The target was the SCP2 domain-containing protein from Candidatus Marsarchaeota group 2.

Target sequence: MFKSCIVNFLDCGVILLSMDSPFEILSELVGKAAQNTRLKEKTKDWNKVFQFRPTDSDPFYLVIKGGEVKLEKGSAPNAVATIIMPAGDMVQLFRGQLDAVQAFFSGKLKVEGNMFEAQSLQSLIEATR

Starting minibinder sequence: SDGGFSAEEKERIAEFAKQVGKQVKSKKAARRYQKMFAQATSKKEIKRMVRRAFKIIEKRLDA

Modelled complex:
């Protein structure tokens, strides 16, 4: 086996490791929400924090207050709901490629706190796409 | 298949029904949802009932 073939193969593998994270996908959605006056009006009376805990990557949280949306790394003290699932599944959920109800009943998606608040967030994400 | 639910699925169904009851603050409503979910025979039926419950409760949260 020649050295040039092996090096090219390994480089292709490194490229695959640079796939988007659920934080990056949600950051794109937050950017779209900031330009959407209907979503700002719908959430003008909100004061809610949503925690995300991928089982295999770092946590992050979303603050929705007064029609504004902020995405932050880490953990928040006052989340109304905490969404727990594998990072890959979380990316698919944000992209509309995973059925949240099916994921919940199969055990892939766990919700701590108020799951109906988590559902209202899911409806908002679907409206932002 | 449509005929069976795993132990984890049954547990998640019972937890959902309990949470519906907490949202409406009515033991009678909670028992009604538990009975409805217990009588369901397919995963499609459960998903439909869950989506309907979410829609109803989401509207009440917005009010």
């Amino acid at each position: 086996m020649f050295k040039s073939c092996i090096v090219n193969f390994l480089d292709c593998g490194v490229i695959l490791l640079s796939m988007d994270s659920p934080f990056e996908i949600l950051s794109e959605l937050v950017g779209k929400a900031a330009q959407n006056t209907r979503l700002k009006e719908k959430t003008k009376d909100w004061n809610k924090v949503f925690q995300f805990r991928p089982t295999d990557s770092d946590p992050f949280y979303l603050v929705i207050k007064g029609g504004e949306v902020k995405l932050e790394k880490g953990s928040a003290p006052n989340a109304v709901a905490t969404i727990i699932m594998p990072a890959g599944d979380m990316v698919q959920l944000f992209r509309g490629q995973l059925d949240a109800v099916q994921a919940f009943f199969s055990g892939k998606l766990k919700v701590e706190g108020n799951m109906f608040e988590a559902q209202s967030l899911q409806s908002l994400i679907e409206a932002t796409r | 298949s449509d005929g069976g639910f795993s132990a984890e699925e049954k547990e998640r169904i019972a937890e959902f029904a309990k949470q519906v009851g907490k949202q409406v603050k009515s033991k009678k409503a909670a028992r009604r949802y538990q009975k409805m979910f217990a009588q369901a025979t397919s995963k499609k039926e459960i998903k439909r009932m869950v989506r309907r419950a979410f829609k109803i409760i989401e509207k009440r949260l917005d009010a």

All structures and binding effects described here were computed, and none was measured.

## Design 1: R12M

R12M replaced an arginine in binder helix 1 with methionine. The starting design, the first incumbent, had no reliable placement on the target, so R12 had no assignable partners. The variant was predicted to be a looser binder than the incumbent. It could not be placed either, leaving no contacts to explain the loss, and R12 stayed.

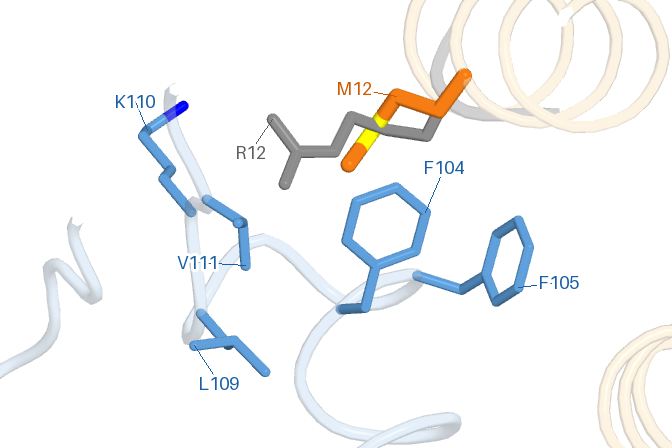
Close-up of R12M, with the old side chain in gray, the new one in orange and target residues F104, F105, L109, K110 and V111 in blue. Only one of the repeated predictions is pictured each time, with dashes for its possible hydrogen bonds; the text counts only contacts that most of the models share.

## Design 2: F54Q

In binder helix 3, F54Q exchanged an aromatic ring, whose contacts were uncertain, for a polar amide. For this variant, the predicted strength of binding shrank. The complex remained unresolved, so the loss of hydrophobic surface was only a possible cause. The substitution was dropped.

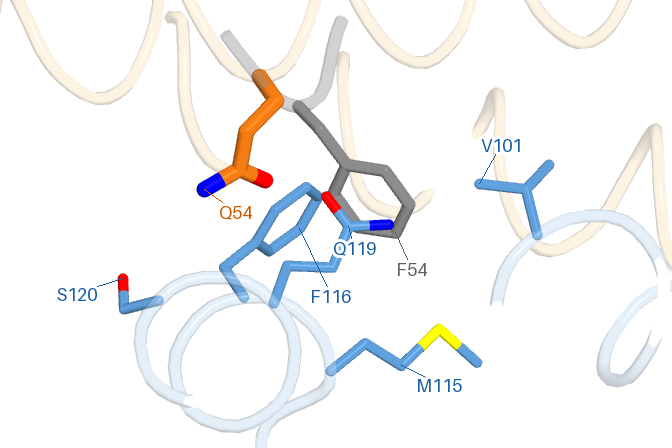
F54Q with target residues V101, M115, F116, Q119 and S120.

## Design 3: F54T

The same phenylalanine, still without defined partners, became a small, branched threonine. On this prediction, F54T would make binding little different. Again no dependable arrangement emerged. The ring appeared dispensable in this poorly defined complex, though nothing showed why threonine fared better than glutamine. The incumbent kept F54.

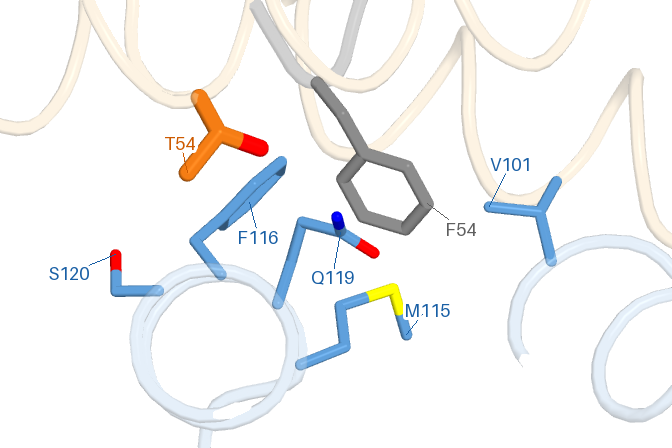
F54T with target residues V101, M115, F116, Q119 and S120.

## Design 4: V50L

V50L lengthened a hydrophobic side chain in binder helix 3 by one carbon; what the valine touched was unknown at this stage. The variant was modelled as a looser binder than the incumbent and was set aside. Its position on the target was also uncertain. Leucine's extra bulk or different branching may have fitted poorly.

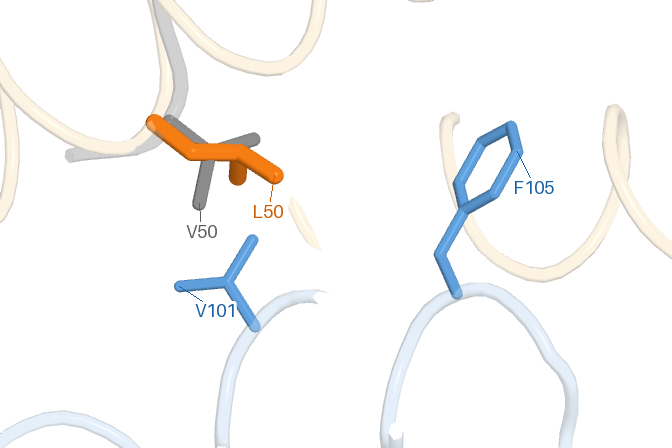
V50L shown with V101 and F105 of the target.

## Design 5: I57M

I57M put a flexible methionine in place of a branched isoleucine in binder helix 3, where no contacts could yet be trusted. For the I57M variant, the computed strength of binding persisted at about the same level. The binder still had no clear docking position, so the two side chains' packing could not be compared. I57 was retained.

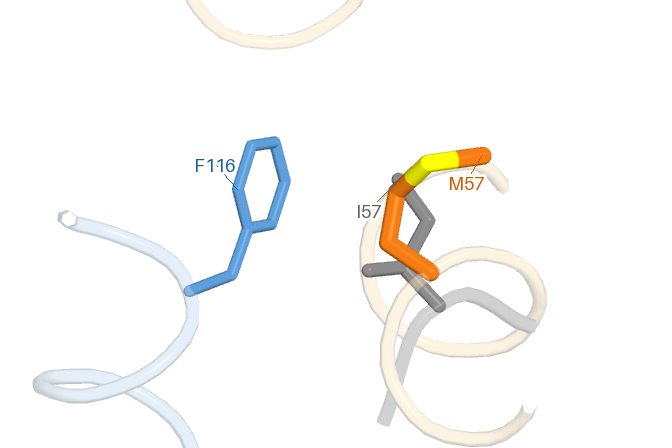
I57M shown with F116 of the target.

## Design 6: E9K

E9K reversed a charge in binder helix 1, at a glutamate with no established target partner. On this prediction, E9K would make binding weaker. The lysine variant gave no trustworthy complex, and the decline went unexplained. The incumbent was unchanged.

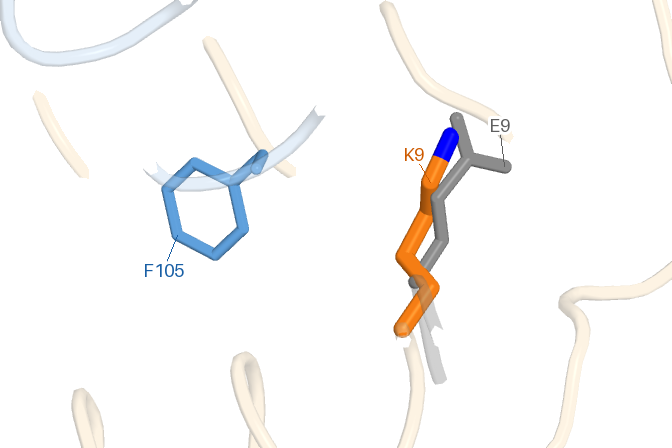
Close-up of E9K and target residue F105.

## Design 7: R12Q

R12Q replaced the helix 1 arginine, its contacts still undefined, with a shorter, neutral glutamine. The variant was predicted to bind roughly on par with the incumbent and was not carried forward.

It did, however, take up a defined position: binder Q12 hydrogen-bonded to the backbone of target F104 and L109 and rested against F104. Glutamine and arginine side chains can donate hydrogen bonds, whereas methionine's cannot, which may be why R12Q was tolerated and R12M was not.

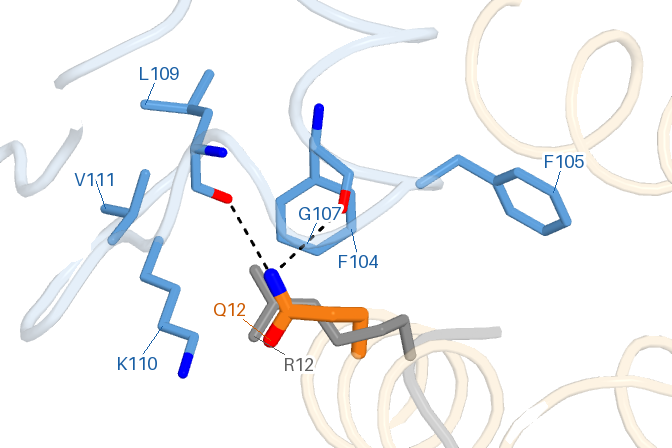
R12Q with target residues F104, F105, G107, L109, K110 and V111.

## Design 8: Q19W

Q19W introduced tryptophan farther along binder helix 1, replacing a glutamine that could not be located reliably against the target. For the Q19W variant, the predicted strength of binding grew.

The new indole lay against target M115. Methionine's flexible, sulfur-containing side chain is a good partner for an aromatic face, and covering it plausibly helped the binder settle into one position. This design became the incumbent.

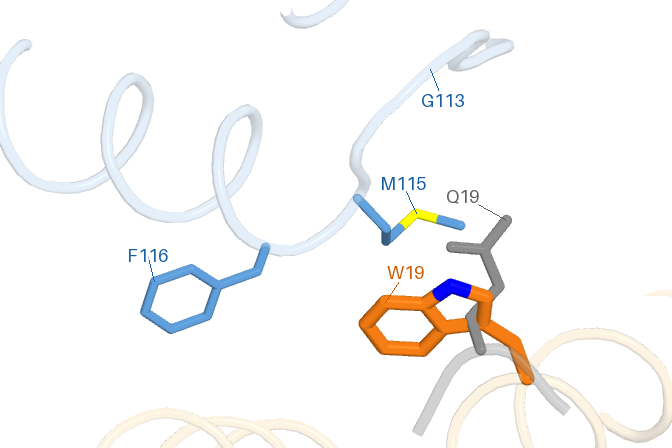
Q19W alongside target residues G113, M115 and F116.

## Design 9: K47L

K47L placed leucine in binder helix 3. In the incumbent, K47 packed against target D99 and V101 and formed a salt bridge with D99. On this prediction, K47L would make binding weaker.

The variant no longer had a well-defined position on the target. Leucine could mimic the hydrocarbon part of lysine but not its charge, so the missing pairing with D99 was a likely cause. K47 stayed.

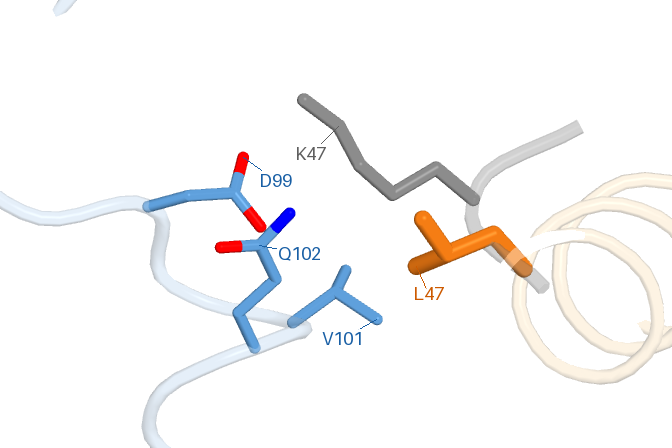
K47L alongside target residues D99, V101 and Q102.

## Design 10: E15K

E15K turned a glutamate in binder helix 1, which made no lasting contact with the target, into lysine. The variant was computed to be a tighter binder than the incumbent.

K15 had no consistent target partner either, but binder R12 gained a hydrogen bond to the backbone of target F105. The benefit was probably indirect. Positions 12 and 15 lie about a helical turn apart, and removing the negative charge may have freed the arginine to reach the target. E15K joined Q19W in the incumbent.

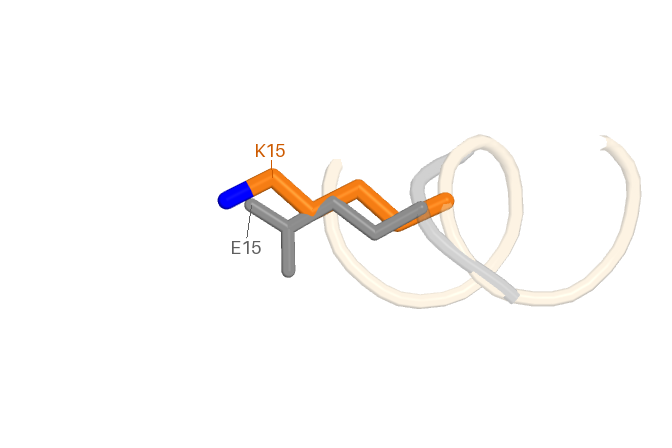
Close-up of E15K, with no target residue near enough to be drawn.

## Design 11: R51Y

R51Y exchanged an arginine in binder helix 3 for tyrosine. The arginine had no persistent contact with the target. For the R51Y variant, the modelled strength of binding held about level. The tyrosine did not engage the target either, suggesting that an aromatic ring added little without a surface to cover. R51 was kept.

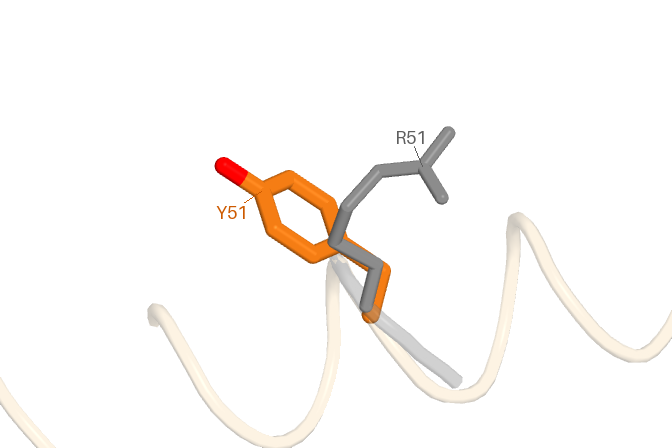
Close-up of R51Y, with no target residue within drawing range.

## Design 12: E58W

E58W put tryptophan near the end of binder helix 3, where the glutamate had leaned against target F116. On this prediction, E58W would make binding much weaker.

The binder could no longer be placed with confidence. Although a phenylalanine neighbour might seem to invite another ring, the indole may have been too bulky for the space, an idea there were no contacts to confirm. The substitution was discarded.

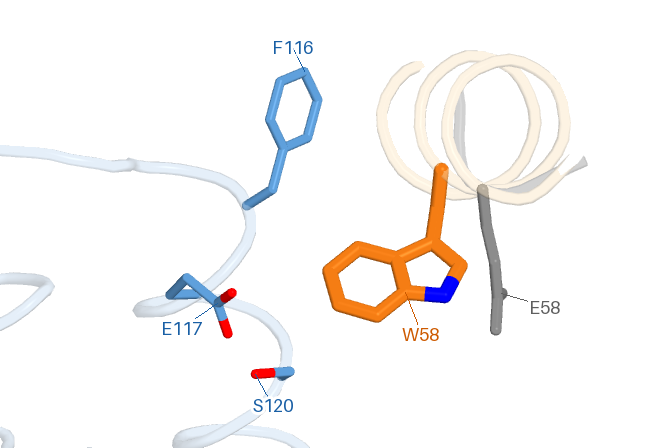
E58W with F116, E117 and S120 of the target.

## Design 13: V50A

V50A trimmed the helix 3 valine, which in this incumbent sat against target V101 and F105, to alanine. The variant was predicted to be a far looser binder than the incumbent.

The defined binding arrangement was lost. Alanine probably left a gap against those hydrophobic target residues. Since the larger leucine had also fared worse in the starting design, the position seemed to call for valine's particular size and shape. V50 remained.

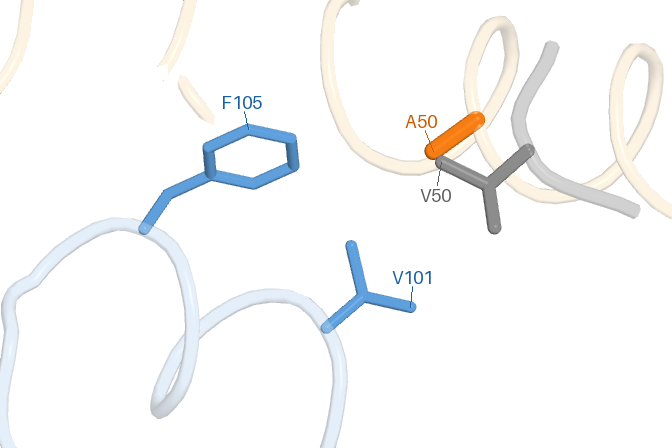
V50A with V101 and F105 of the target.

## Design 14: R12K

R12K kept the positive charge in binder helix 1 while replacing a guanidinium group with an amine. R12 had hydrogen-bonded to the backbone of target F105 and S106 and packed against F105 and G107. For the R12K variant, the predicted strength of binding shrank sharply.

K12 still touched F105 and G107, but the hydrogen bonds were gone. Neutral glutamine had bonded to the target backbone and been tolerated earlier, while methionine had lost ground, so backbone hydrogen bonding appeared to matter more than charge. The incumbent kept R12.

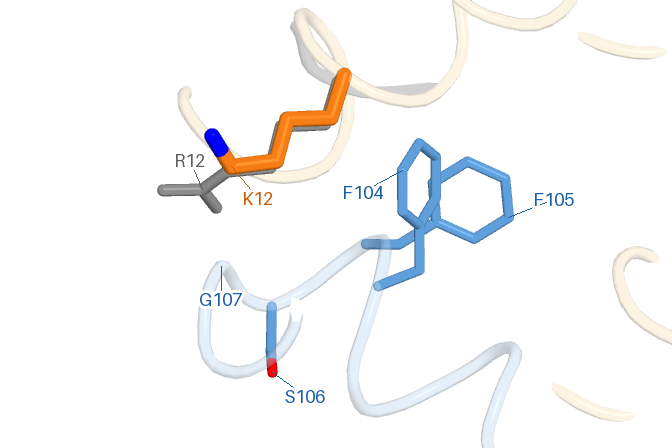
R12K beside target residues F104, F105, S106 and G107.

## Design 15: I46V

I46V shortened by one carbon an isoleucine in binder helix 3 that touched target F105. On this prediction, I46V would leave binding about the same. Valine still reached F105, so the extra carbon probably contributed little. The substitution was not adopted.

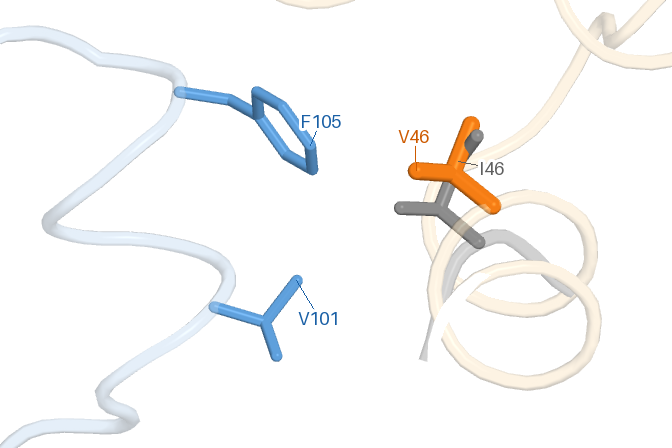
I46V beside target residues V101 and F105.

## Design 16: K43M

K43M replaced a lysine near the start of binder helix 3, lying against target Q102, with methionine. The variant was modelled as a tighter binder than the incumbent.

M43 kept the Q102 contact and also reached target F105. The lysine had formed no salt bridge with the target, so an uncharged chain of similar length probably gave up little while extending the hydrophobic cover around that ring. K43M was carried forward with E15K and Q19W.

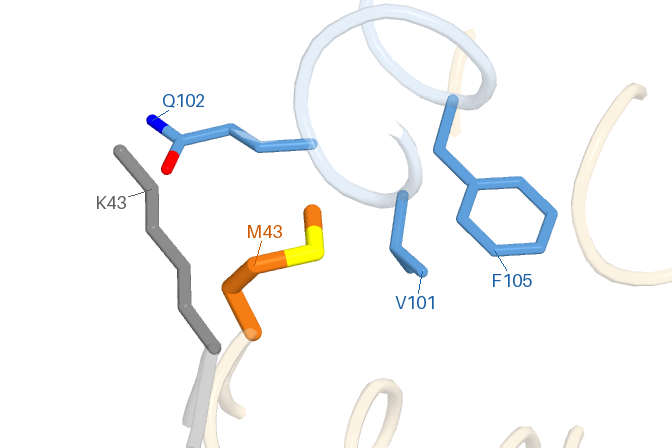
K43M shown with target residues V101, Q102 and F105.

## Design 17: K47L

K47L was made again, now in the incumbent carrying K15 and M43. The helix 3 lysine still contacted target D99 and V101 and formed its salt bridge with D99. For this K47L variant, the computed strength of binding fell steeply.

This time the complex stayed defined, and L47 touched V101 but had lost D99 altogether. That supported the earlier inference that hydrophobic packing could not replace the charge pair. K47 was retained.

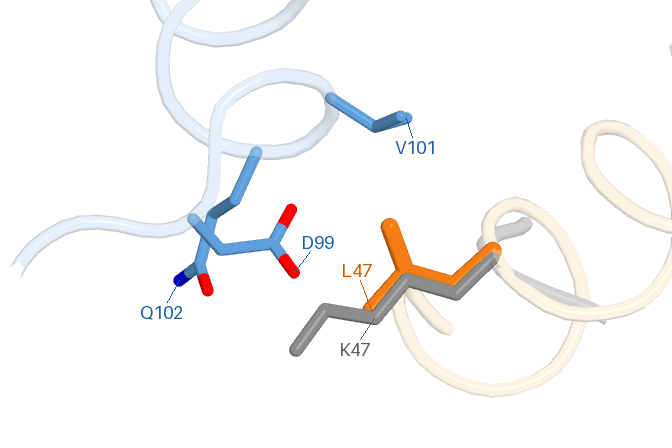
K47L shown with target residues D99, V101 and Q102.

## Design 18: F54A

F54A removed the ring from the helix 3 phenylalanine, which now lay across target M115, F116 and Q119. On this prediction, F54A would make binding far weaker.

Alanine reached only F116, probably leaving M115 and Q119 less well covered. In the starting design, glutamine had done less harm here and threonine had been about neutral, so the ring seemed to matter most once the binder had a settled position. F54 stayed.

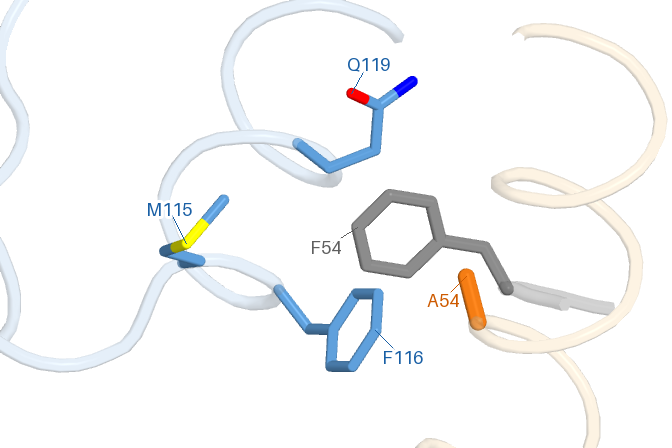
F54A with M115, F116 and Q119 of the target.

## Design 19: F16M

F16M substituted methionine for a phenylalanine in binder helix 1 that nestled against target F104, F105 and M115. The variant was predicted to be a much looser binder than the incumbent.

M16 touched the same residues, and binder R51 even gained a salt bridge with target D99, so the contacts alone did not explain the result. A flexible chain may have filled the space less fully than a flat, rigid ring. The substitution was dropped.

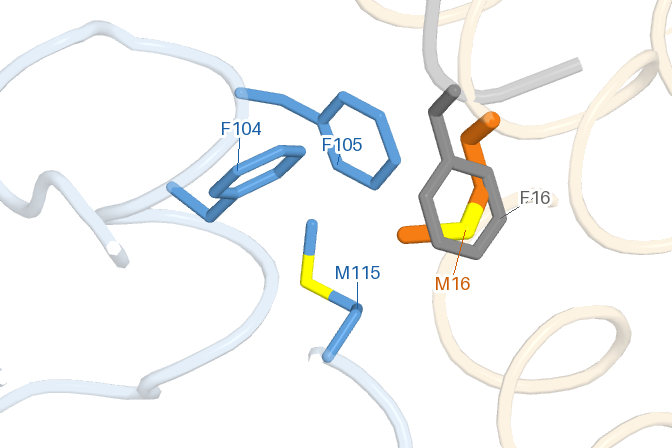
F16M with F104, F105 and M115 of the target.

## The final design

The best design overall was design 16, which combined E15K, Q19W and K43M. It was predicted to bind far better than the starting design, and its interface was modelled with confidence.

Final sequence: SDGGFSAEEKERIAKFAKWVGKQVKSKKAARRYQKMFAQATSMKEIKRMVRRAFKIIEKRLDA

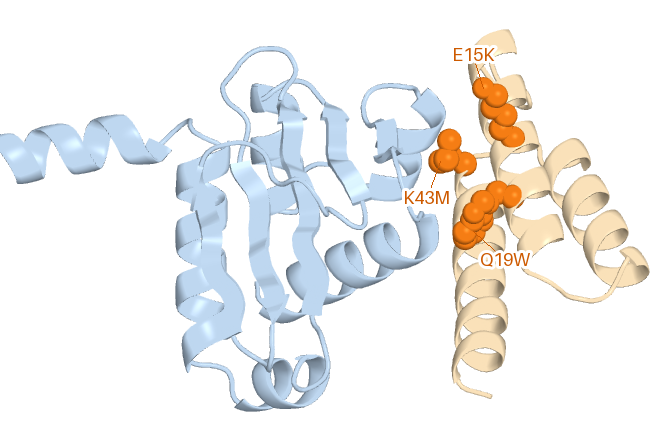
The whole final complex, with the target in pale blue, the binder in pale orange and the side chains changed by E15K, Q19W and K43M as orange spheres.

## What this target wanted from a binder

The predictions favored close hydrophobic packing by binder helices 1 and 3 over a mostly helical site on the target. Target F105 was surrounded by binder R12, I13, F16, M43, I46 and V50. Here the preferred side chains were an aromatic ring at position 16, valine at 50 and methionine over lysine at 43, while 46 accepted isoleucine or valine. Around target M115 and F116, large aromatics were favored at binder positions 19 and 54, with binder I57, E58 and L61 also lying against F116.

Polar interactions flanked this packing. Binder position 47 did better with a positive side chain that paired with target D99. Position 12 favored a hydrogen-bond donor able to reach the target backbone around F105, a role filled by arginine in the final design. Lysine was preferred over glutamate at binder position 15, probably through its influence on R12.

The predictions argued against cutting binder V50 or F54 down to alanine, enlarging V50 to leucine, placing tryptophan at 58 or trading the K47 salt bridge for hydrophobic contact. Even the seemingly mild R12K and F16M carried large predicted penalties, suggesting that these positions needed a particular hydrogen-bonding geometry or shape, which matching charge or hydrophobicity alone did not supply.